The target is the sugar fermentation stimulation protein homolog: MELFDLNRLGKLEKGLFVERVNRFTGLCRIGSNIYTCHIADTGRLKEILTEGREIILVKNRPELKTDYRLVSARMEDGWVLVNTSIHSRIGLEAIKKGILGFYPERIKSEVKFGESRIDYLIDDDTFVELKGSNLLLDGRCLFPDAPTVRGVKHINELVRAVKEGYKAYILIMGLRDCSCFSPNIQLDPDFSRAFFEALRSGVKYSGFKIKIMEDGKIILSGKMPLCQS

The starting nanobody, numbered sequentially along its chain, is: EVKLVESGGGLVQPGGSLRLSCAASGRTSSIKATGWYRQTPGKQRDLVAGIVSTGVTAYGDSVKGRFTISRDNTKNTVYLQMNSLKPEDTAVYYCAASEGFSLTVGNMDYWGQGTQVTVSS

This is the structural model for those sequences.
Amino acid sequence: MELFDLNRLGKLEKGLFVERVNRFTGLCRIGSNIYTCHIADTGRLKEILTEGREIILVKNRPELKTDYRLVSARMEDGWVLVNTSIHSRIGLEAIKKGILGFYPERIKSEVKFGESRIDYLIDDDTFVELKGSNLLLDGRCLFPDAPTVRGVKHINELVRAVKEGYKAYILIMGLRDCSCFSPNIQLDPDFSRAFFEALRSGVKYSGFKIKIMEDGKIILSGKMPLCQS
Amino acid sequence: EVKLVESGGGLVQPGGSLRLSCAASGRTSSIKATGWYRQTPGKQRDLVAGIVSTGVTAYGDSVKGRFTISRDNTKNTVYLQMNSLKPEDTAVYYCAASEGFSLTVGNMDYWGQGTQVTVSS
Repeated sequence: MELFDLNRLGKLEKGLFVERVNRFTGLCRIGSNIYTCHIADTGRLKEILTEGREIILVKNRPELKTDYRLVSARMEDGWVLVNTSIHSRIGLEAIKKGILGFYPERIKSEVKFGESRIDYLIDDDTFVELKGSNLLLDGRCLFPDAPTVRGVKHINELVRAVKEGYKAYILIMGLRDCSCFSPNIQLDPDFSRAFFEALRSGVKYSGFKIKIMEDGKIILSGKMPLCQS
Repeated sequence: EVKLVESGGGLVQPGGSLRLSCAASGRTSSIKATGWYRQTPGKQRDLVAGIVSTGVTAYGDSVKGRFTISRDNTKNTVYLQMNSLKPEDTAVYYCAASEGFSLTVGNMDYWGQGTQVTVSS
């Protein structure tokens, strides 16, 4: 089941990651030259973006400040998506294909609810918030990879939506070859508490994994249940 | 607002060595990348060697192993040590600097006047 095609972004080029020079900019090597790449992921990515890491890049238009966009990095468990700008597109396709256990009739994206913008509203009655999980530890996909006040706010908005009569889902997209998902309790206990309290309050969990194929296609690789214990 | 002054070019026999210097003055704290580029008649400027403010270096394939770029931050000077020179290394060598981190020619903000290197027996 295809969810996206990275070739839609432009020509995919391979290079080597050199170093991150600031939050949104890294250095990469293609052949014998050094280029800049835009990192569209606010996470720290310290285990993923290391010197010598094989990466997939897409060339930017000349008017942009960086030479390339960083798209993916090669880990032992496969190509990992490191570009958050397409997360919502992948999530939308998964939802259309029934990942939540039903086939929607209508989907709205980036919907205002109170003072927040929630990723999806389905059939005017179901809110869905999407989170990408790029952290792999002991066979588990974890979220977040850094403490996230905004993530806690989003979870709390879903709880409020349930109290107002909506259905709500936390949808986790696993970017690694893991067997299950768990909140990252050690790194962000506040997020973990909010996550489980939301489930007790009627918010539903759905999880799926993706795999990036060598030809640039992103496929659904399986369901991702909550980790036991 | 940044000026680059090159020195060290000249005539040398094959197998010889030269050391090029690029002294920067002005608002040098804004510089993130400095490099050496060379041009032969009728051709575009090509990267010879470059150094980013983080210490990362890059070399053109034809000079790798023979040329070494280095930086002295106390003198705001970048050096190109050229060893085992070949007739193919004959060119005008330009120093260039950028307020960005890219070593591509199109991203260079400041250029020196160029210095001739001639390798001939």

All structures and binding effects described here are inferred by computation, not measured.

## Mutant 1: position 56

The first substitution is valine 56 to leucine, in the binder's CDR2. The valine rests against the target's Val18, Glu19, Leu27 and Ile34. In this mutant, predicted recognition of the target is poorer, and the starting design remains the current lead. No reliable pose emerges, but the longer, differently branched leucine may fit these strands less well.

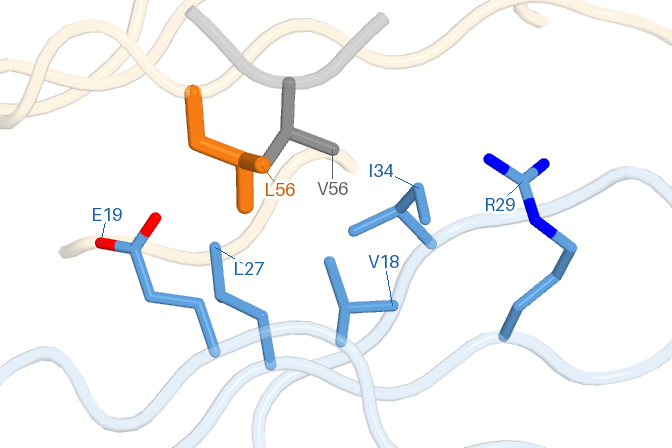
Valine 56 (gray) to leucine (orange), with target Val18, Glu19, Leu27 and Ile34 in blue. Only one of the repeated predictions is pictured each time, with dashes for its possible hydrogen bonds; the text counts only contacts that most of the models share.

## Mutant 2: positions 54, 101 and 104

This mutant changes threonine 54 to lysine, phenylalanine 101 to valine and threonine 104 to arginine. Thr54 hydrogen-bonds to target Glu19, while in CDR3, Phe101 covers target Val21 and Leu27, and Thr104 meets target Tyr35. The predicted change in binding is a large decrease, so the current lead stands. Without a dependable pose, the three effects cannot be traced.

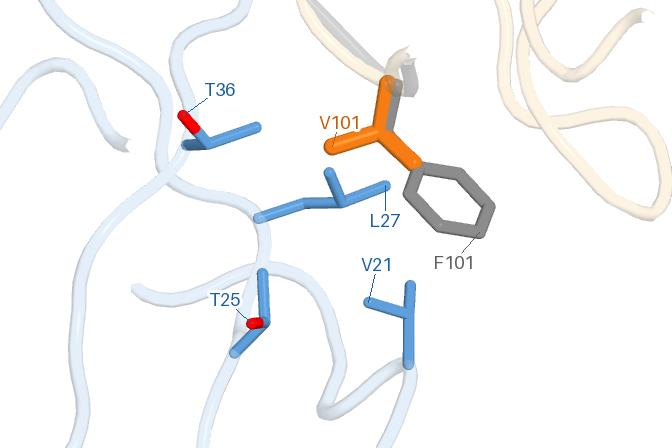
Phenylalanine 101 to valine, laid onto the earlier pose beside target Val21 and Leu27.

## Mutant 3: position 107

Asparagine 107 to arginine alters a CDR3 residue with no steady target contact. The substitution is predicted to help binding, and this mutant becomes the current lead.

Arg107 reaches a target loop, forming a salt bridge with Asp67, hydrogen-bonding to the backbone of Leu64, Lys65 and Thr66, and leaning on the last two. Its length, charge and multiple hydrogen-bond donors probably explain the gain. Elsewhere, binder Ala58 meets target Ile34 and binder Asp61 bonds to target Ser32, while CDR3 loses some packing.

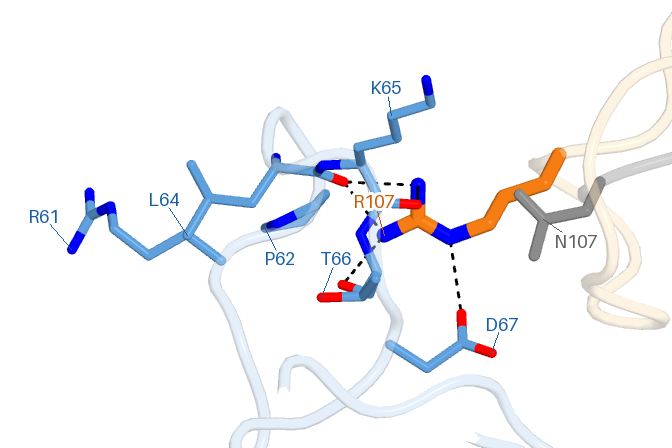
Asparagine 107 to arginine, with target Leu64, Lys65, Thr66 and Asp67.

## Mutant 4: positions 54, 58 and 101

Next come threonine 54 to aspartate, alanine 58 to glutamate and phenylalanine 101 to tyrosine. The old residues contact target Glu19, Ile34 and Val21, respectively. With these substitutions, binding is expected to go down sharply, and none is kept. The pose is uncertain, although repulsion between Asp54 and target Glu19 could contribute.

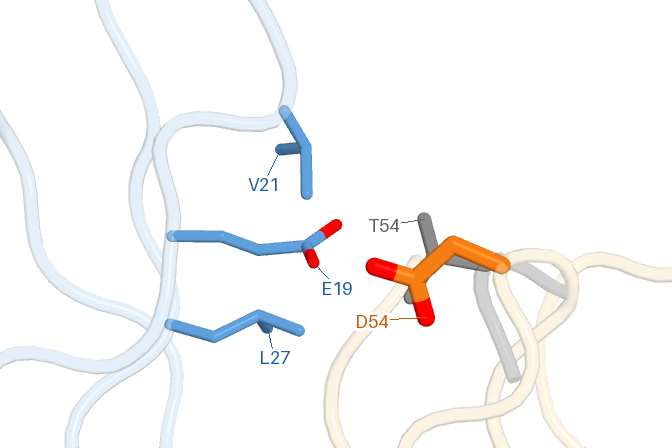
Threonine 54 to aspartate, laid onto the earlier pose near target Glu19, Val21 and Leu27.

## Mutant 5: positions 52, 101 and 107

The substitutions are valine 52 to tryptophan, phenylalanine 101 to valine and arginine 107 to tyrosine. The old residues engage the target's Leu27, Val21 and Asp67 loop, respectively. Modelled recognition is far poorer, leaving mutant 3 as the current lead. No clear pose results. Tyrosine cannot form arginine's salt bridge, but the other two substitutions may also matter.

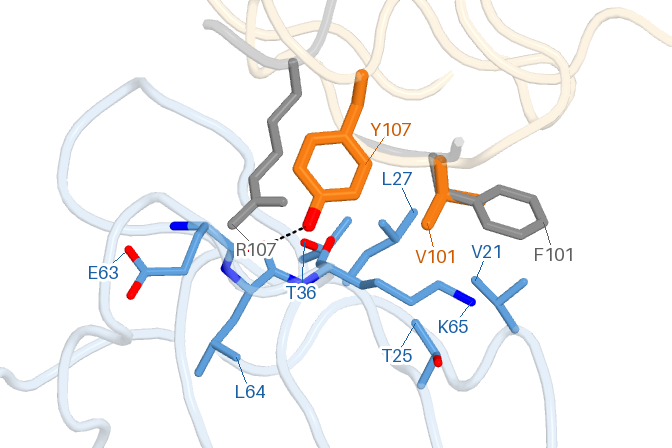
Arginine 107 to tyrosine and phenylalanine 101 to valine, with target Val21, Leu27, Leu64 and Lys65.

## Mutant 6: positions 57, 58 and 101

This mutant combines threonine 57 to alanine, alanine 58 to lysine and phenylalanine 101 to tyrosine. Thr57 bonds through its backbone to target Arg29, and the others touch target Ile34 and Val21. The computed effect on binding is a large decrease, and the mutant is set aside. Its placement is unresolved, but lysine may be too long for position 58.

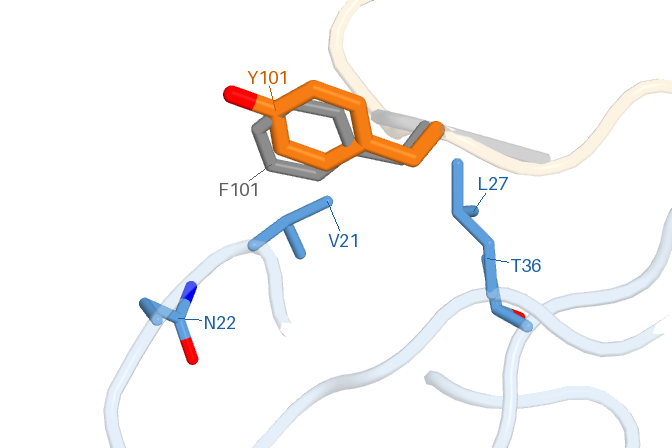
Phenylalanine 101 to tyrosine, laid onto the earlier pose near target Val21 and Leu27.

## Mutant 7: positions 56, 58 and 101

Here the substitutions are valine 56 to isoleucine, alanine 58 to glycine and phenylalanine 101 to tyrosine. Val56 sits on the target patch around Leu27, Ala58 on target Ile34 and Phe101 on target Val21. Together the changes are predicted to help binding greatly, making this the current lead.

Ile56 keeps the hydrophobic contacts, Tyr101 still meets target Val21, and Gly58 only grazes the surface. Target Ser32 gains backbone hydrogen bonds from binder Tyr59 and packing from binder Lys64. Glycine may let the neighbouring backbone approach, though no substitution is tested alone.

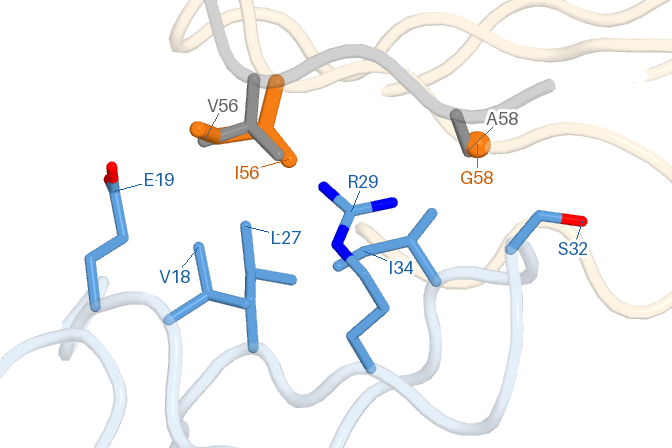
Valine 56 to isoleucine and alanine 58 to glycine, with target Val18, Leu27, Ser32 and Ile34.

## Mutant 8: positions 57, 59 and 104

This mutant changes threonine 57 to aspartate, tyrosine 59 to serine and threonine 104 to lysine. All three hydrogen-bond to the target: Thr57 to Arg29, Tyr59 to Ser32 and Asn33, and Thr104, in the current lead, to Asp67. If the substitutions are applied, predicted binding falls steeply, so they are dropped. No trustworthy pose is available to explain why.

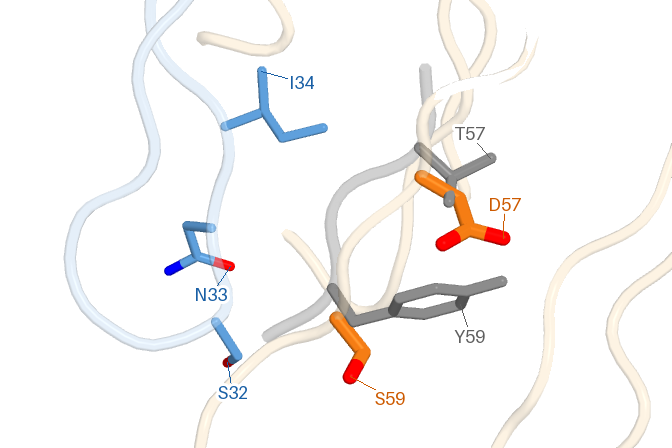
Tyrosine 59 to serine and threonine 57 to aspartate, with target Ser32, Asn33 and Ile34.

## Mutant 9: position 58

Glycine 58 to valine replaces a residue that lightly brushes target Arg29, Ser32 and Ile34. Predicted recognition is far poorer, and glycine stays. Although the pose is uncertain, this single substitution suggests that the site has little room, consistent with the mutants carrying glutamate or lysine there.

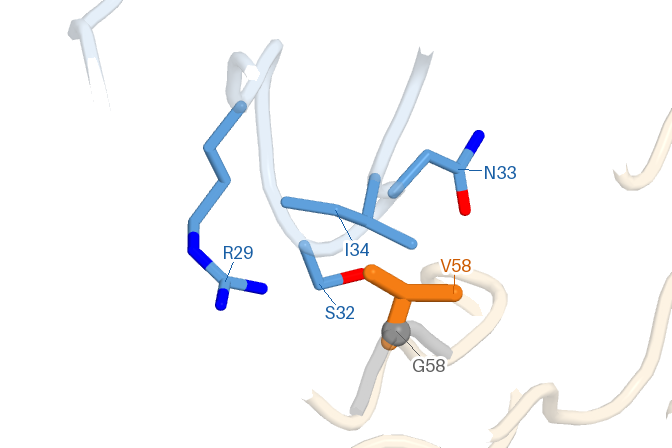
Glycine 58 to valine, laid onto the earlier pose beside target Arg29, Ser32, Asn33 and Ile34.

## Mutant 10: positions 59, 102 and 104

Next are tyrosine 59 to leucine, serine 102 to lysine and threonine 104 to asparagine. Tyr59's backbone pairs with target Ser32 and Asn33, while the other two hydrogen-bond to target Asp67. The modelled change in binding is a large decrease, so mutant 7 remains the current lead. No convincing pose emerges; lysine may fit badly where the small serine sits.

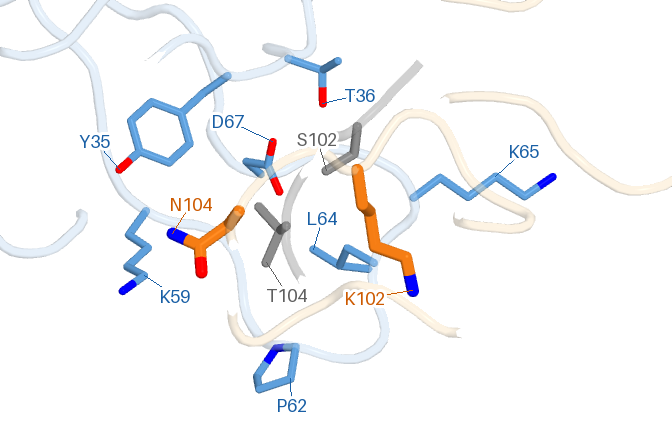
Serine 102 to lysine and threonine 104 to asparagine, with target Tyr35, Lys65 and Asp67.

## Mutant 11: positions 54, 104 and 107

The substitutions are threonine 54 to aspartate, threonine 104 to asparagine and arginine 107 to glycine. Thr54 bonds to target Glu19, and the others engage target Asp67, with Arg107 also holding the loop's backbone. The combination is predicted to hurt binding severely and is not kept. Its contacts are unclear, but losing the arginine and placing an acid beside Glu19 are both plausible costs.

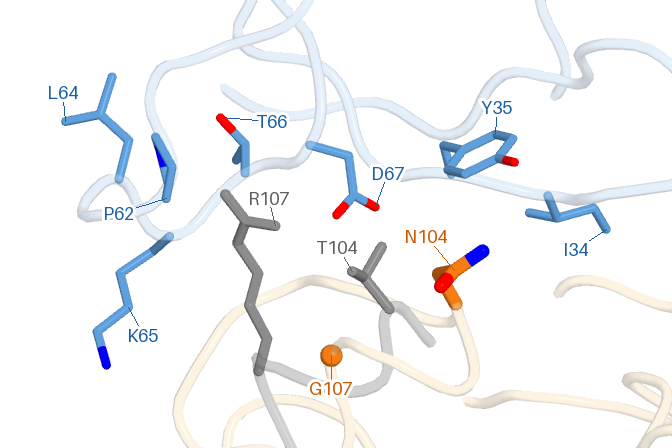
Arginine 107 to glycine and threonine 104 to asparagine, with target Tyr35, Leu64, Thr66 and Asp67.

## Mutant 12: positions 57, 101 and 102

This mutant combines threonine 57 to valine, tyrosine 101 to histidine and serine 102 to glycine. The old residues contact target Arg29, Val21 and Asp67, respectively. With these substitutions, binding is expected to go far down, and the current lead is unchanged. Losing serine's hydroxyl could contribute, but the uncertain pose leaves the cause open.

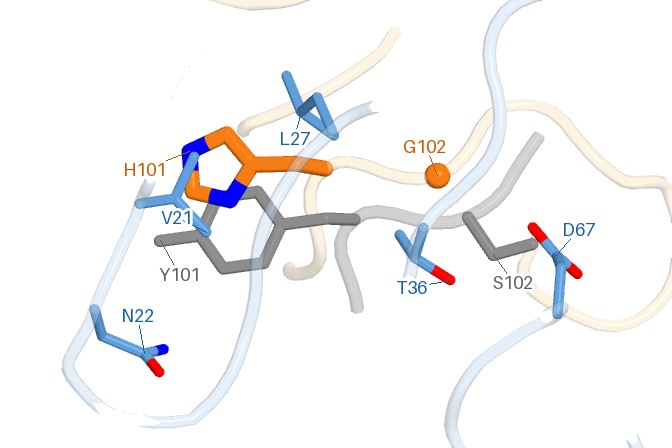
Tyrosine 101 to histidine and serine 102 to glycine, with target Val21, Leu27 and Asp67.

## Mutant 13: positions 56, 58 and 104

Here the substitutions are isoleucine 56 to valine, glycine 58 to alanine and threonine 104 to asparagine. Ile56 lies on target Val18, Leu27 and Ile34, Gly58 skims the surface nearby, and Thr104 bonds to target Asp67. Predicted recognition is better, and this mutant becomes the current lead.

Val56 keeps the same partners, and Ala58 makes only light contact. Asn104 retains the Asp67 bond and also rests on target Tyr35. Binder Leu103 gains backbone hydrogen bonds to target Asn33 and Ile34, and framework Leu47 meets Asn33, while binder Val52 and Tyr59 loosen from target Leu27 and Ser32. A better-seated CDR3 may explain the gain, although Asn104 cannot take sole credit.

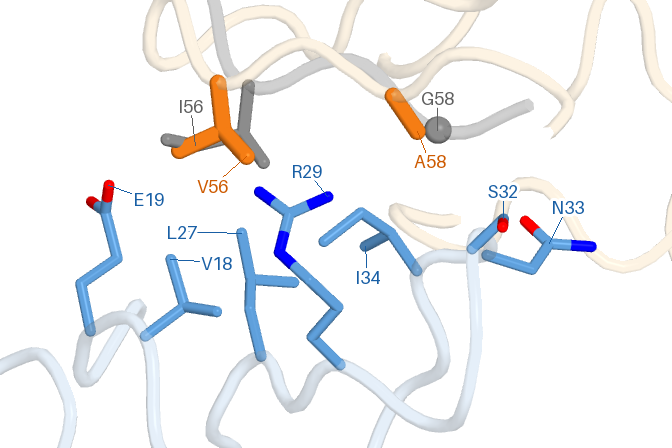
Isoleucine 56 to valine and glycine 58 to alanine, with target Val18, Leu27, Asn33 and Ile34.

## Mutant 14: positions 52, 99 and 101

This mutant changes valine 52 to threonine, glutamate 99 to aspartate and tyrosine 101 to arginine. Val52 grazes target Leu27 and Ile34, Glu99 has no stable target partner, and Tyr101 covers target Val21 and Leu27. The computed effect on binding is a decrease, so the current lead stands.

Thr52 and Asp99 add no contacts, and Arg101 reaches Val21 but not Leu27. Binder Thr54 loses its packing against target Glu19, and Arg107 its bond to target Lys65. An aromatic ring probably suits this hydrophobic patch better, though that substitution is not isolated.

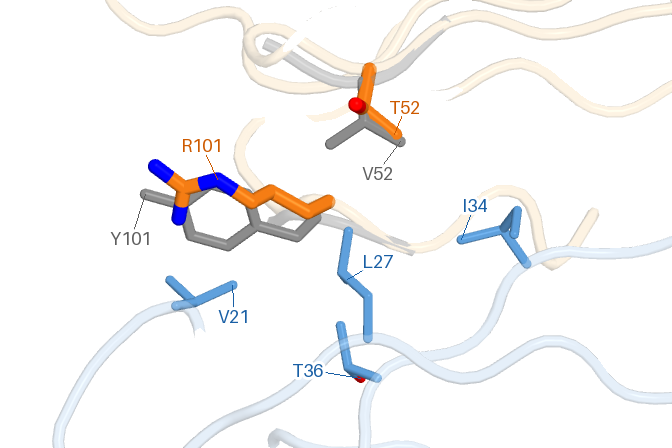
Tyrosine 101 to arginine and valine 52 to threonine, with target Val21, Leu27 and Ile34.

## What the predictions favor

The best design overall is mutant 13: EVKLVESGGGLVQPGGSLRLSCAASGRTSSIKATGWYRQTPGKQRDLVAGIVSTGVTAYGDSVKGRFTISRDNTKNTVYLQMNSLKPEDTAVYYCAASEGYSLNVGRMDYWGQGTQVTVSS

It differs from the start by phenylalanine 101 to tyrosine, threonine 104 to asparagine and asparagine 107 to arginine. Its predicted binding is far better, and its interface is modelled with confidence.

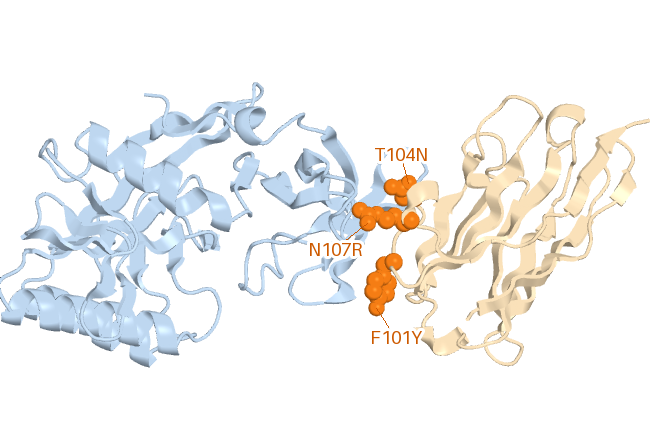
The final complex, with the target pale blue, the binder pale orange and side chains that differ from the start as orange spheres.

Against the target's strands, the predictions favor valine or isoleucine at binder position 56 and tyrosine at 101, together covering Val18, Val21, Leu27 and Ile34. Binder Thr54 supplies a neutral hydrogen bond to target Glu19, and the backbones of Thr57 and Leu103 add further anchors. Position 58 does best as glycine or alanine.

At the target's Asp67 loop, they favor arginine at 107, the only gain isolated by a single substitution, alongside small polar residues such as Ser102 and Asn104.

They most clearly disfavor leucine at 56 and a side chain as bulky as valine at 58. On the weaker evidence of combined substitutions, they also argue against charge at 54, losing the six-membered aromatic ring at 101, and replacing Ser102 or Arg107.